# Nanobody mutations against a VapC family toxin

The target was a type II toxin-antitoxin system VapC family toxin from Actinomycetota.

Target sequence: MKLLLDTHAFLWLTLGDDRLPQSARMIIDASDDIVLSTASVWEAEIKRAAGRLRVPPVEASAHAAGIPVIPVTATEATHAAGLPRHHRDPFDRMLVAQAQLSSRVLITRDADLRSYAVAVAW

Starting nanobody, numbered sequentially along the chain: EVQLVESGGGLVQPGGSLRLSCTTSTSIGEVEVMGWYRQAPGKQRELVASISDEGKTNYADSMKGRFTISRDNARNTVFLEMNNLTTEDTAVYYCNAIVLEPTLIFQEYWGQGTQVTVSS

Structure prediction before any mutation:
Amino acid sequence: MKLLLDTHAFLWLTLGDDRLPQSARMIIDASDDIVLSTASVWEAEIKRAAGRLRVPPVEASAHAAGIPVIPVTATEATHAAGLPRHHRDPFDRMLVAQAQLSSRVLITRDADLRSYAVAVAW
Amino acid sequence: EVQLVESGGGLVQPGGSLRLSCTTSTSIGEVEVMGWYRQAPGKQRELVASISDEGKTNYADSMKGRFTISRDNARNTVFLEMNNLTTEDTAVYYCNAIVLEPTLIFQEYWGQGTQVTVSS
């Protein structure tokens, strides 16, 4: 099972935060292929720079956890731009596009993303 | 609907062994992850072990070496072999399954539990 973590799932996983539900932990533990998007690094670092998120640097945290950070490609950006307008957040739209194109399960609490043709777990 | 049926619990002496089984019936979806949790009186439910449909296992640190999880995908059945049992292993053991449904949503399901009692 191939996973793509959203920003909060990644942070809660790496910080050992109980807000990551046990069902999500079971799926993560069952997977050999877990990645974080550069889009999620960007989203989290915007919040860190604004003082709204007090965590270690996100890329370093991913490296320490052995979680690869995947780039955003032009093909993925084009796909994200063409998604139905169920959701307006460009970071979330990018994650949906990346998950669809790479056949990954998106680990996310955001119920609005269930409107897309993408496998979702929480 | 998804239904989980546990069996194999009971009374056993310290140092003894038990084999739990849980069969998942489903008319929808694919059973992706199965596992066992336990809850002792006055304690929170805790993970014992889990296993993916590809056979990848995960164990709580305190269970390593004494417990073995296995799975028969053809029957959607998960097993827990419990060896060298102590009174600390007395608990209700719950089967758990995570199912990928046709809606592309992963859903978690629980059994009703089976009692394991370790006593002289």

Every structure and binding outcome here came from computation, and none was measured in an experiment.

## CDR3 and CDR1 against the target's helices

The first round put valine in place of the nanobody's Ile105, in CDR3, and the change was predicted to be tolerated, with no real gain. Isoleucine had rested against the target's Arg114. Valine kept that contact and added the target's Val120, while the nanobody's Val33 settled against target Met26. The lost carbon seemed dispensable, but the starting sequence remained the working design.

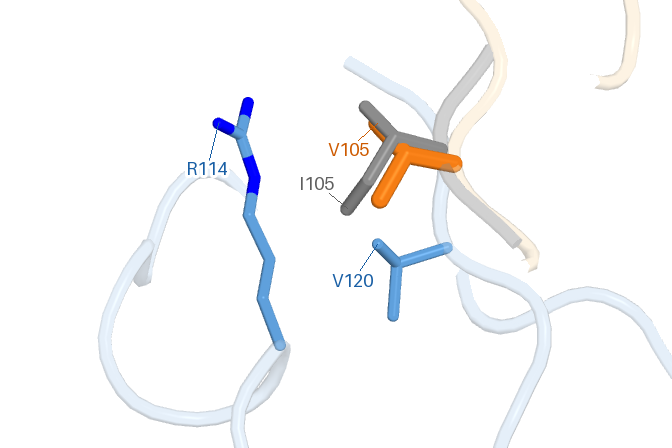
Valine in place of Ile105 near target Arg114 and Val120, with the old side chain gray, the new one orange and target residues blue. Throughout, dashed lines are the polar contacts of just the one model drawn; the text counts only contacts that most of the models share.

With alanine in place of Val33, in CDR1, the nanobody was far less likely to bind, by the model. Valine had only grazed the target's Met1, Met26 and Ala30, and the variant could not be placed reliably. Such light contacts hardly explained the loss; perhaps the branched side chain also supported the loop. The mutation was dropped.

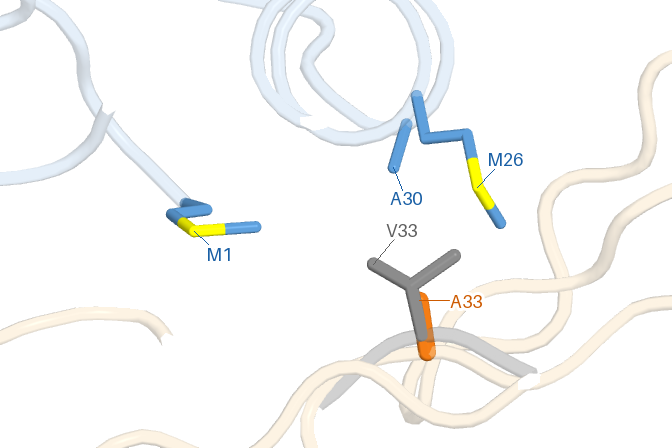
Alanine in place of Val33, overlaid on the earlier pose, with target Met1, Met26 and Ala30.

Valine in place of Ile98, in CDR3, brought a large predicted loss. Isoleucine had lain across Ser23, Met26 and Ile27 on a target helix, whereas the valine variant had no dependable binding position. This largely hydrophobic patch probably needed the reach of that extra carbon, and Ile98 stayed.

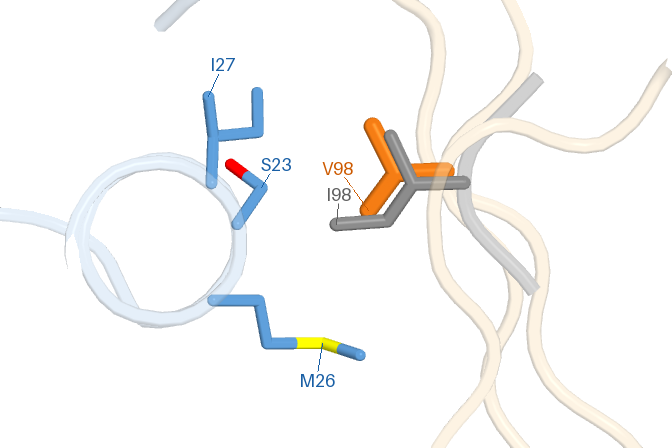
Valine in place of Ile98, with target Ser23, Met26 and Ile27.

## Around the target's Asp29 and Met1

Lysine in place of Asn58, in CDR2, left predicted binding about the same. Asparagine had touched the target's Asp29 and hydrogen-bonded to it; lysine touched it too and formed a salt bridge instead. Exposed charge pairs compete with water, which may be why the exchange was even. Asn58 was retained.

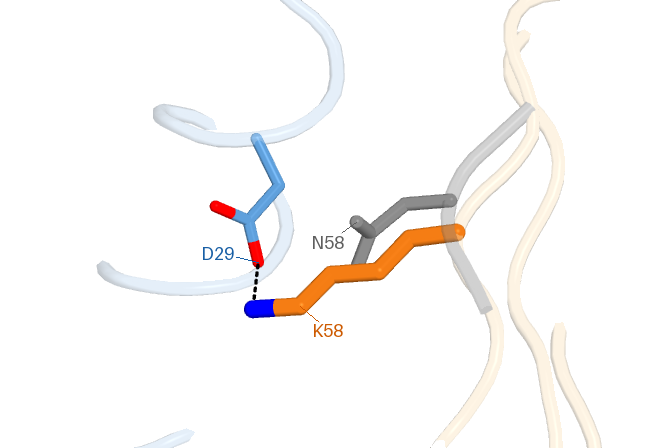
Lysine in place of Asn58, with target Asp29.

Histidine in place of the nanobody's Glu32, in CDR1, was predicted to bind better. Glutamate had made no steady contact, but the histidine ring leaned on the target's Met1, and neighboring Val33 gained contact with target Ala30. A mostly uncharged ring plausibly suited methionine better than a carboxylate did. This became the working design.

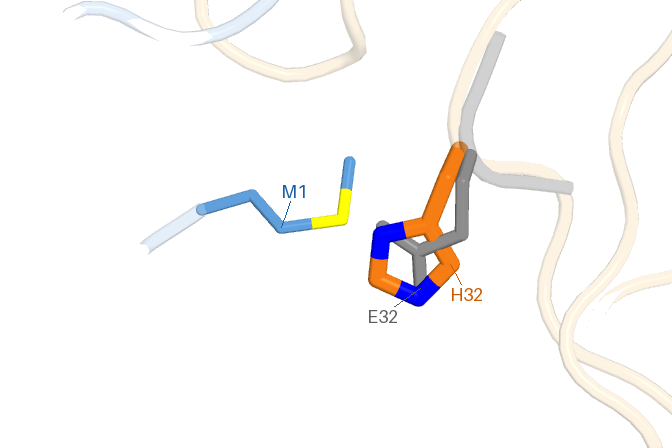
Histidine in place of Glu32, with target Met1.

The next round combined aspartate in place of Ile28, tyrosine in place of Ser50, histidine in place of Lys56 and valine in place of Ile105. The modelled interface improved, and all four were carried forward.

In CDR2, Ser50 had merely brushed the target's Met26, whereas tyrosine lay against Met26 and Asp29 and hydrogen-bonded to the latter. Lys56 had touched target Ala30 and Asp32, with a salt bridge to Asp32 and hydrogen bonds to the backbone of Asp29 and Ser31. Histidine gave up Ser31 and Asp32, touching Asp29 and Ala30 and bonding to both the backbone and side chain of Asp29.

Position 28, in CDR1, made no steady contact either way, and the nanobody's Val105 again added target Val120. Its Val33, Tyr37 and Asn58 lost their packing with target Ala30, Met26 and Asp29, respectively. Closer engagement of Asp29 by the new rings may have helped, but no single mutation could be credited.

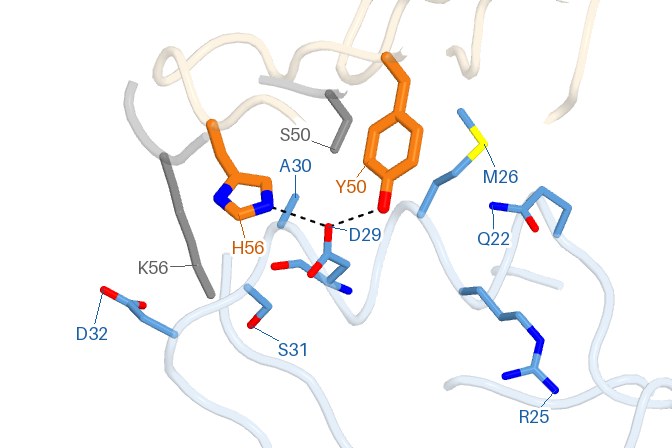
Histidine in place of Lys56 and tyrosine in place of Ser50, with target residues including Met26, Asp29, Ala30 and Asp32.

## The target's C-terminal stretch and the Met26 helix

Methionine in place of Leu104, in CDR3, made little predicted difference. Both side chains covered the target's Ala117, Val118 and Ala119, and the backbone hydrogen bond to its Val120 survived. Either hydrophobic shape apparently served, and Leu104 was kept.

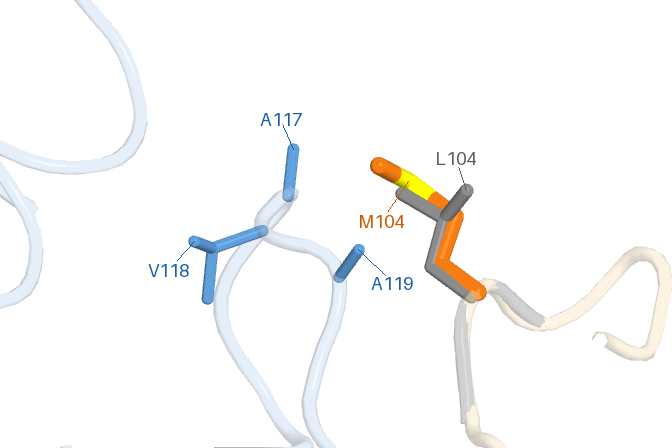
Methionine in place of Leu104, with target Ala117, Val118 and Ala119.

Arginine in place of the nanobody's Tyr50 was predicted to be severely damaging. Tyrosine had covered target Met26 and bonded to Asp29; with arginine, no trustworthy complex emerged. A salt bridge to Asp29 was conceivable, but a long, charged side chain may have fitted poorly beside the methionine. Tyr50 stayed.

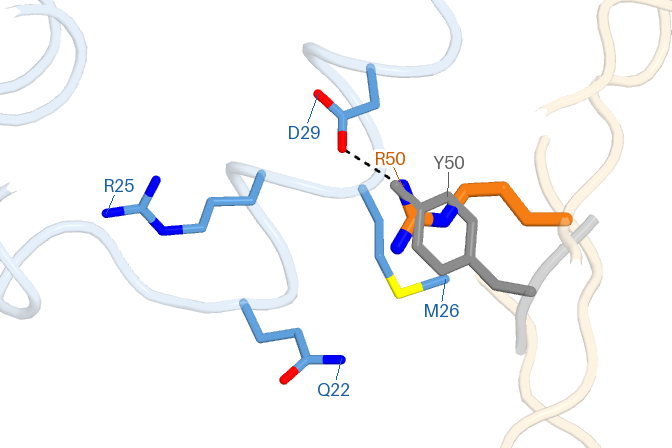
Arginine in place of Tyr50, with target Gln22, Arg25, Met26 and Asp29.

Another round placed phenylalanine at Val33, serine at Tyr50, glycine at Val105 and leucine at Phe106, all in the nanobody. The result was predicted to bind far worse and was set aside.

Val33 and Tyr50 had shared the target's Met26, and the nanobody's Val105 had met target Arg114 and Val120. Phe106, in CDR3, had nestled among the target's Met1, Ile27, Val105 and Ala121, its backbone bonded to Val120. The variant's position was too uncertain to read new contacts. Crowding at 33, lost packing or a floppier CDR3 could each have contributed.

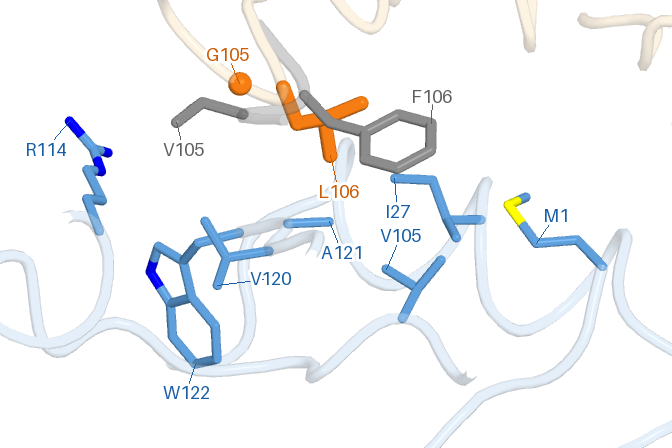
Leucine in place of Phe106 and glycine in place of the nanobody's Val105, overlaid on the earlier pose, with target residues including Met1, Ile27, Arg114 and Val120.

## The hydrophobic patch at Met26 and Ile27

Isoleucine in place of the nanobody's Val33 gave a predicted gain. Valine had contacted target Met26, while isoleucine also reached Ile27, and the nanobody's His32 regained a contact with target Met1 that had lapsed. The extra carbon probably filled hydrophobic space while preserving valine's branching near the backbone. Ile33 joined the working design.

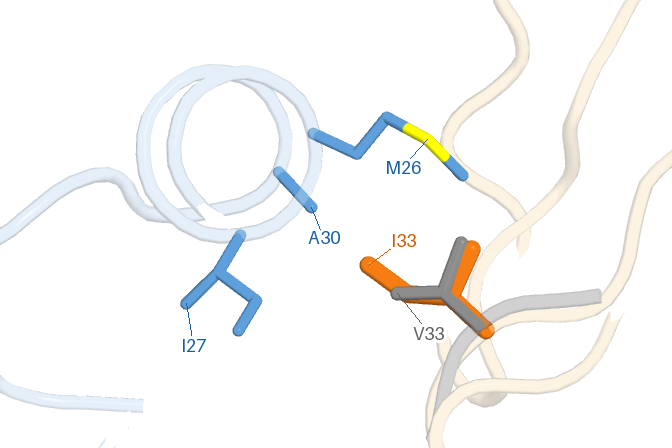
Isoleucine in place of Val33, with target Met26, Ile27 and Ala30.

When arginine went in place of Ile33, the modelled interface deteriorated sharply. Isoleucine's contacts with target Met26 and Ile27 gave way to a complex with no reliable arrangement. Burying a large charged group against those oily side chains was probably too costly, and the mutation was discarded.

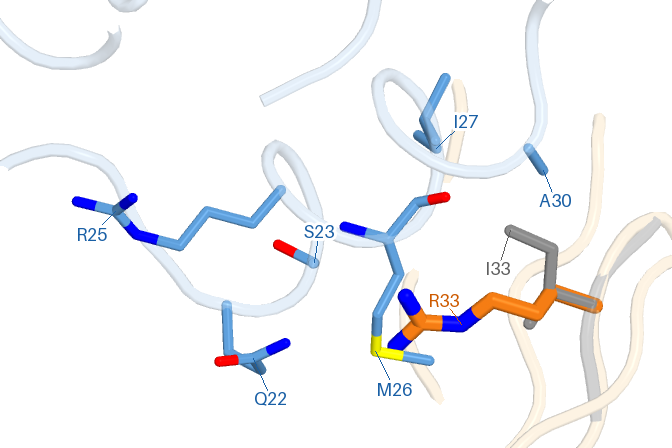
Arginine in place of Ile33, overlaid on the earlier pose, with target residues including Met26, Ile27 and Ala30.

Then came leucine in place of Ile33, lysine in place of Glu54, tryptophan in place of Ile98 and asparagine in place of Phe106. Together they made binding much less likely, by the model, and none was kept.

Glu54, in CDR2, had only skimmed the target's Met1, but the other three had converged on its Ile27. No convincing placement was found for the variant. Tryptophan may have been too bulky, or asparagine too small and polar, though the effects could not be separated.

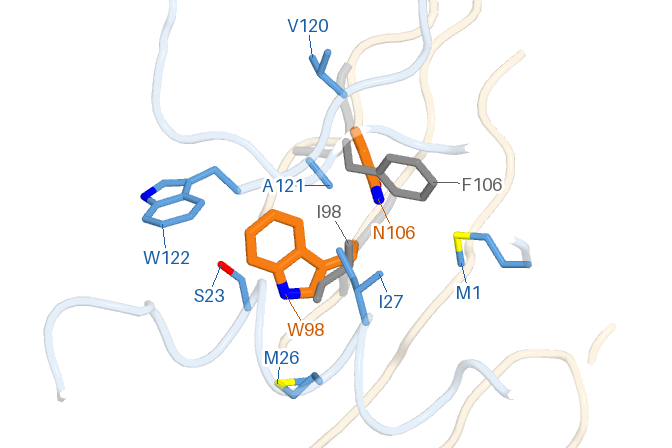
Asparagine in place of Phe106 and tryptophan in place of Ile98, overlaid on the earlier pose, with target residues including Met1, Met26, Ile27 and Ala121.

## Polar positions along the helix

Serine in place of Glu108, in CDR3, was predicted to be neutral. Each made only glancing contact with the target's Ser23, suggesting that neither length nor charge mattered much there. The working design kept glutamate.

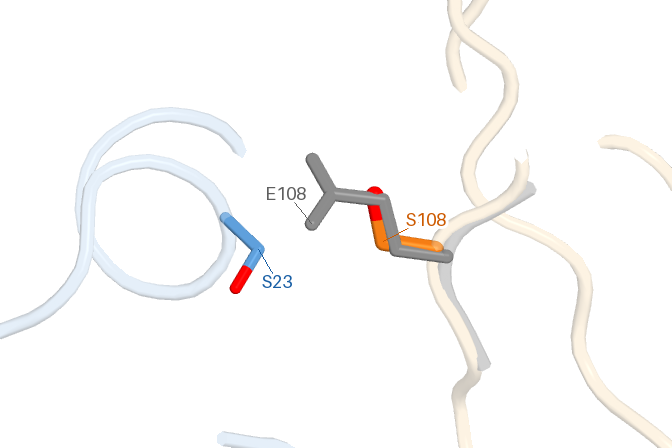
Serine in place of Glu108, with target Ser23.

Arginine in place of Tyr50, now alongside Ile33, was predicted to bind far worse. Tyrosine's contacts with target Met26 and Asp29 again gave way to an uncertain complex. The added packing from Ile33 evidently did not compensate, and tyrosine remained.

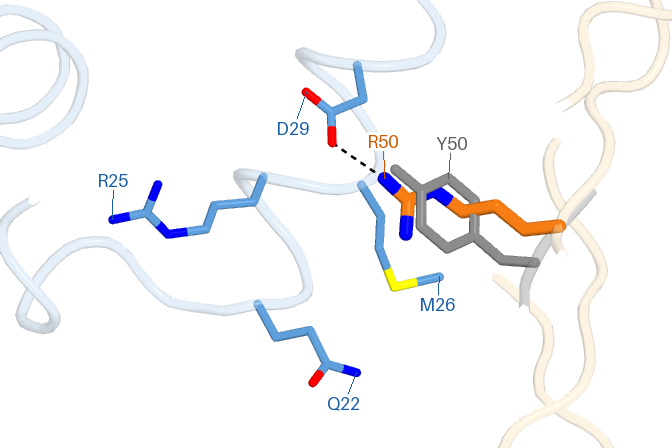
Arginine in place of Tyr50 in the Ile33 design, with target Gln22, Arg25, Met26 and Asp29.

Leucine in place of the nanobody's His56 produced a predicted loss. Histidine had hydrogen-bonded to target Asp29 and touched Ala30. Leucine scarcely reached Asp29, and the nanobody's His32 slipped off target Met1. Unlike histidine or the original lysine, leucine had no side-chain hydrogen-bond donor, a likely reason for the decline. His56 was retained.

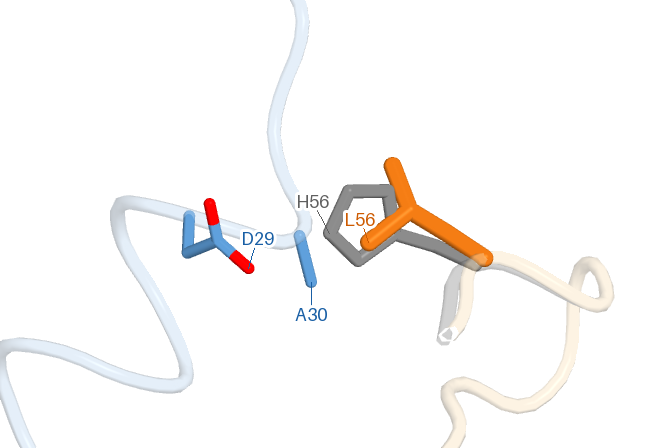
Leucine in place of His56, with target Asp29 and Ala30.

## What this target wanted

The best design overall carried Asp28, His32, Ile33, Tyr50, His56 and Val105. It was predicted to bind far better than the start, with a confidently modelled interface.

Final nanobody: EVQLVESGGGLVQPGGSLRLSCTTSTSDGEVHIMGWYRQAPGKQRELVAYISDEGHTNYADSMKGRFTISRDNARNTVFLEMNNLTTEDTAVYYCNAIVLEPTLVFQEYWGQGTQVTVSS

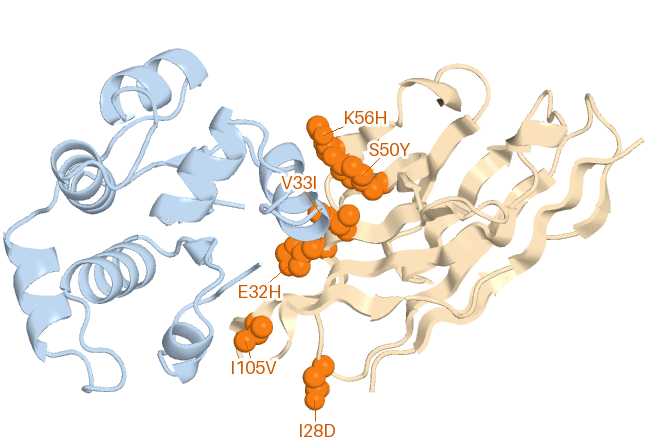
The whole final complex, with the target pale blue, the nanobody pale orange and side chains that differ from the start as orange spheres.

The predictions favored closely fitted hydrophobic side chains over the target's Met26 and Ile27: isoleucine at nanobody positions 33 and 98, with Phe106 alongside, although Phe106 was never changed alone. The backbones of nanobody residues 104 and 106 bonded to target Val120. Leucine or methionine served at 104, and isoleucine or valine at 105.

Around the target's Asp29, the predictions favored hydrogen-bond donors: the nanobody's Tyr50, His56, and asparagine or lysine at 58. Histidine was preferred to glutamate at 32, beside target Met1, while 108 accepted glutamate or serine. The changes to avoid, by the model, were shrinking 33 to alanine or 98 to valine, putting arginine at 33 or 50, and replacing the donor at 56 with a purely hydrophobic side chain.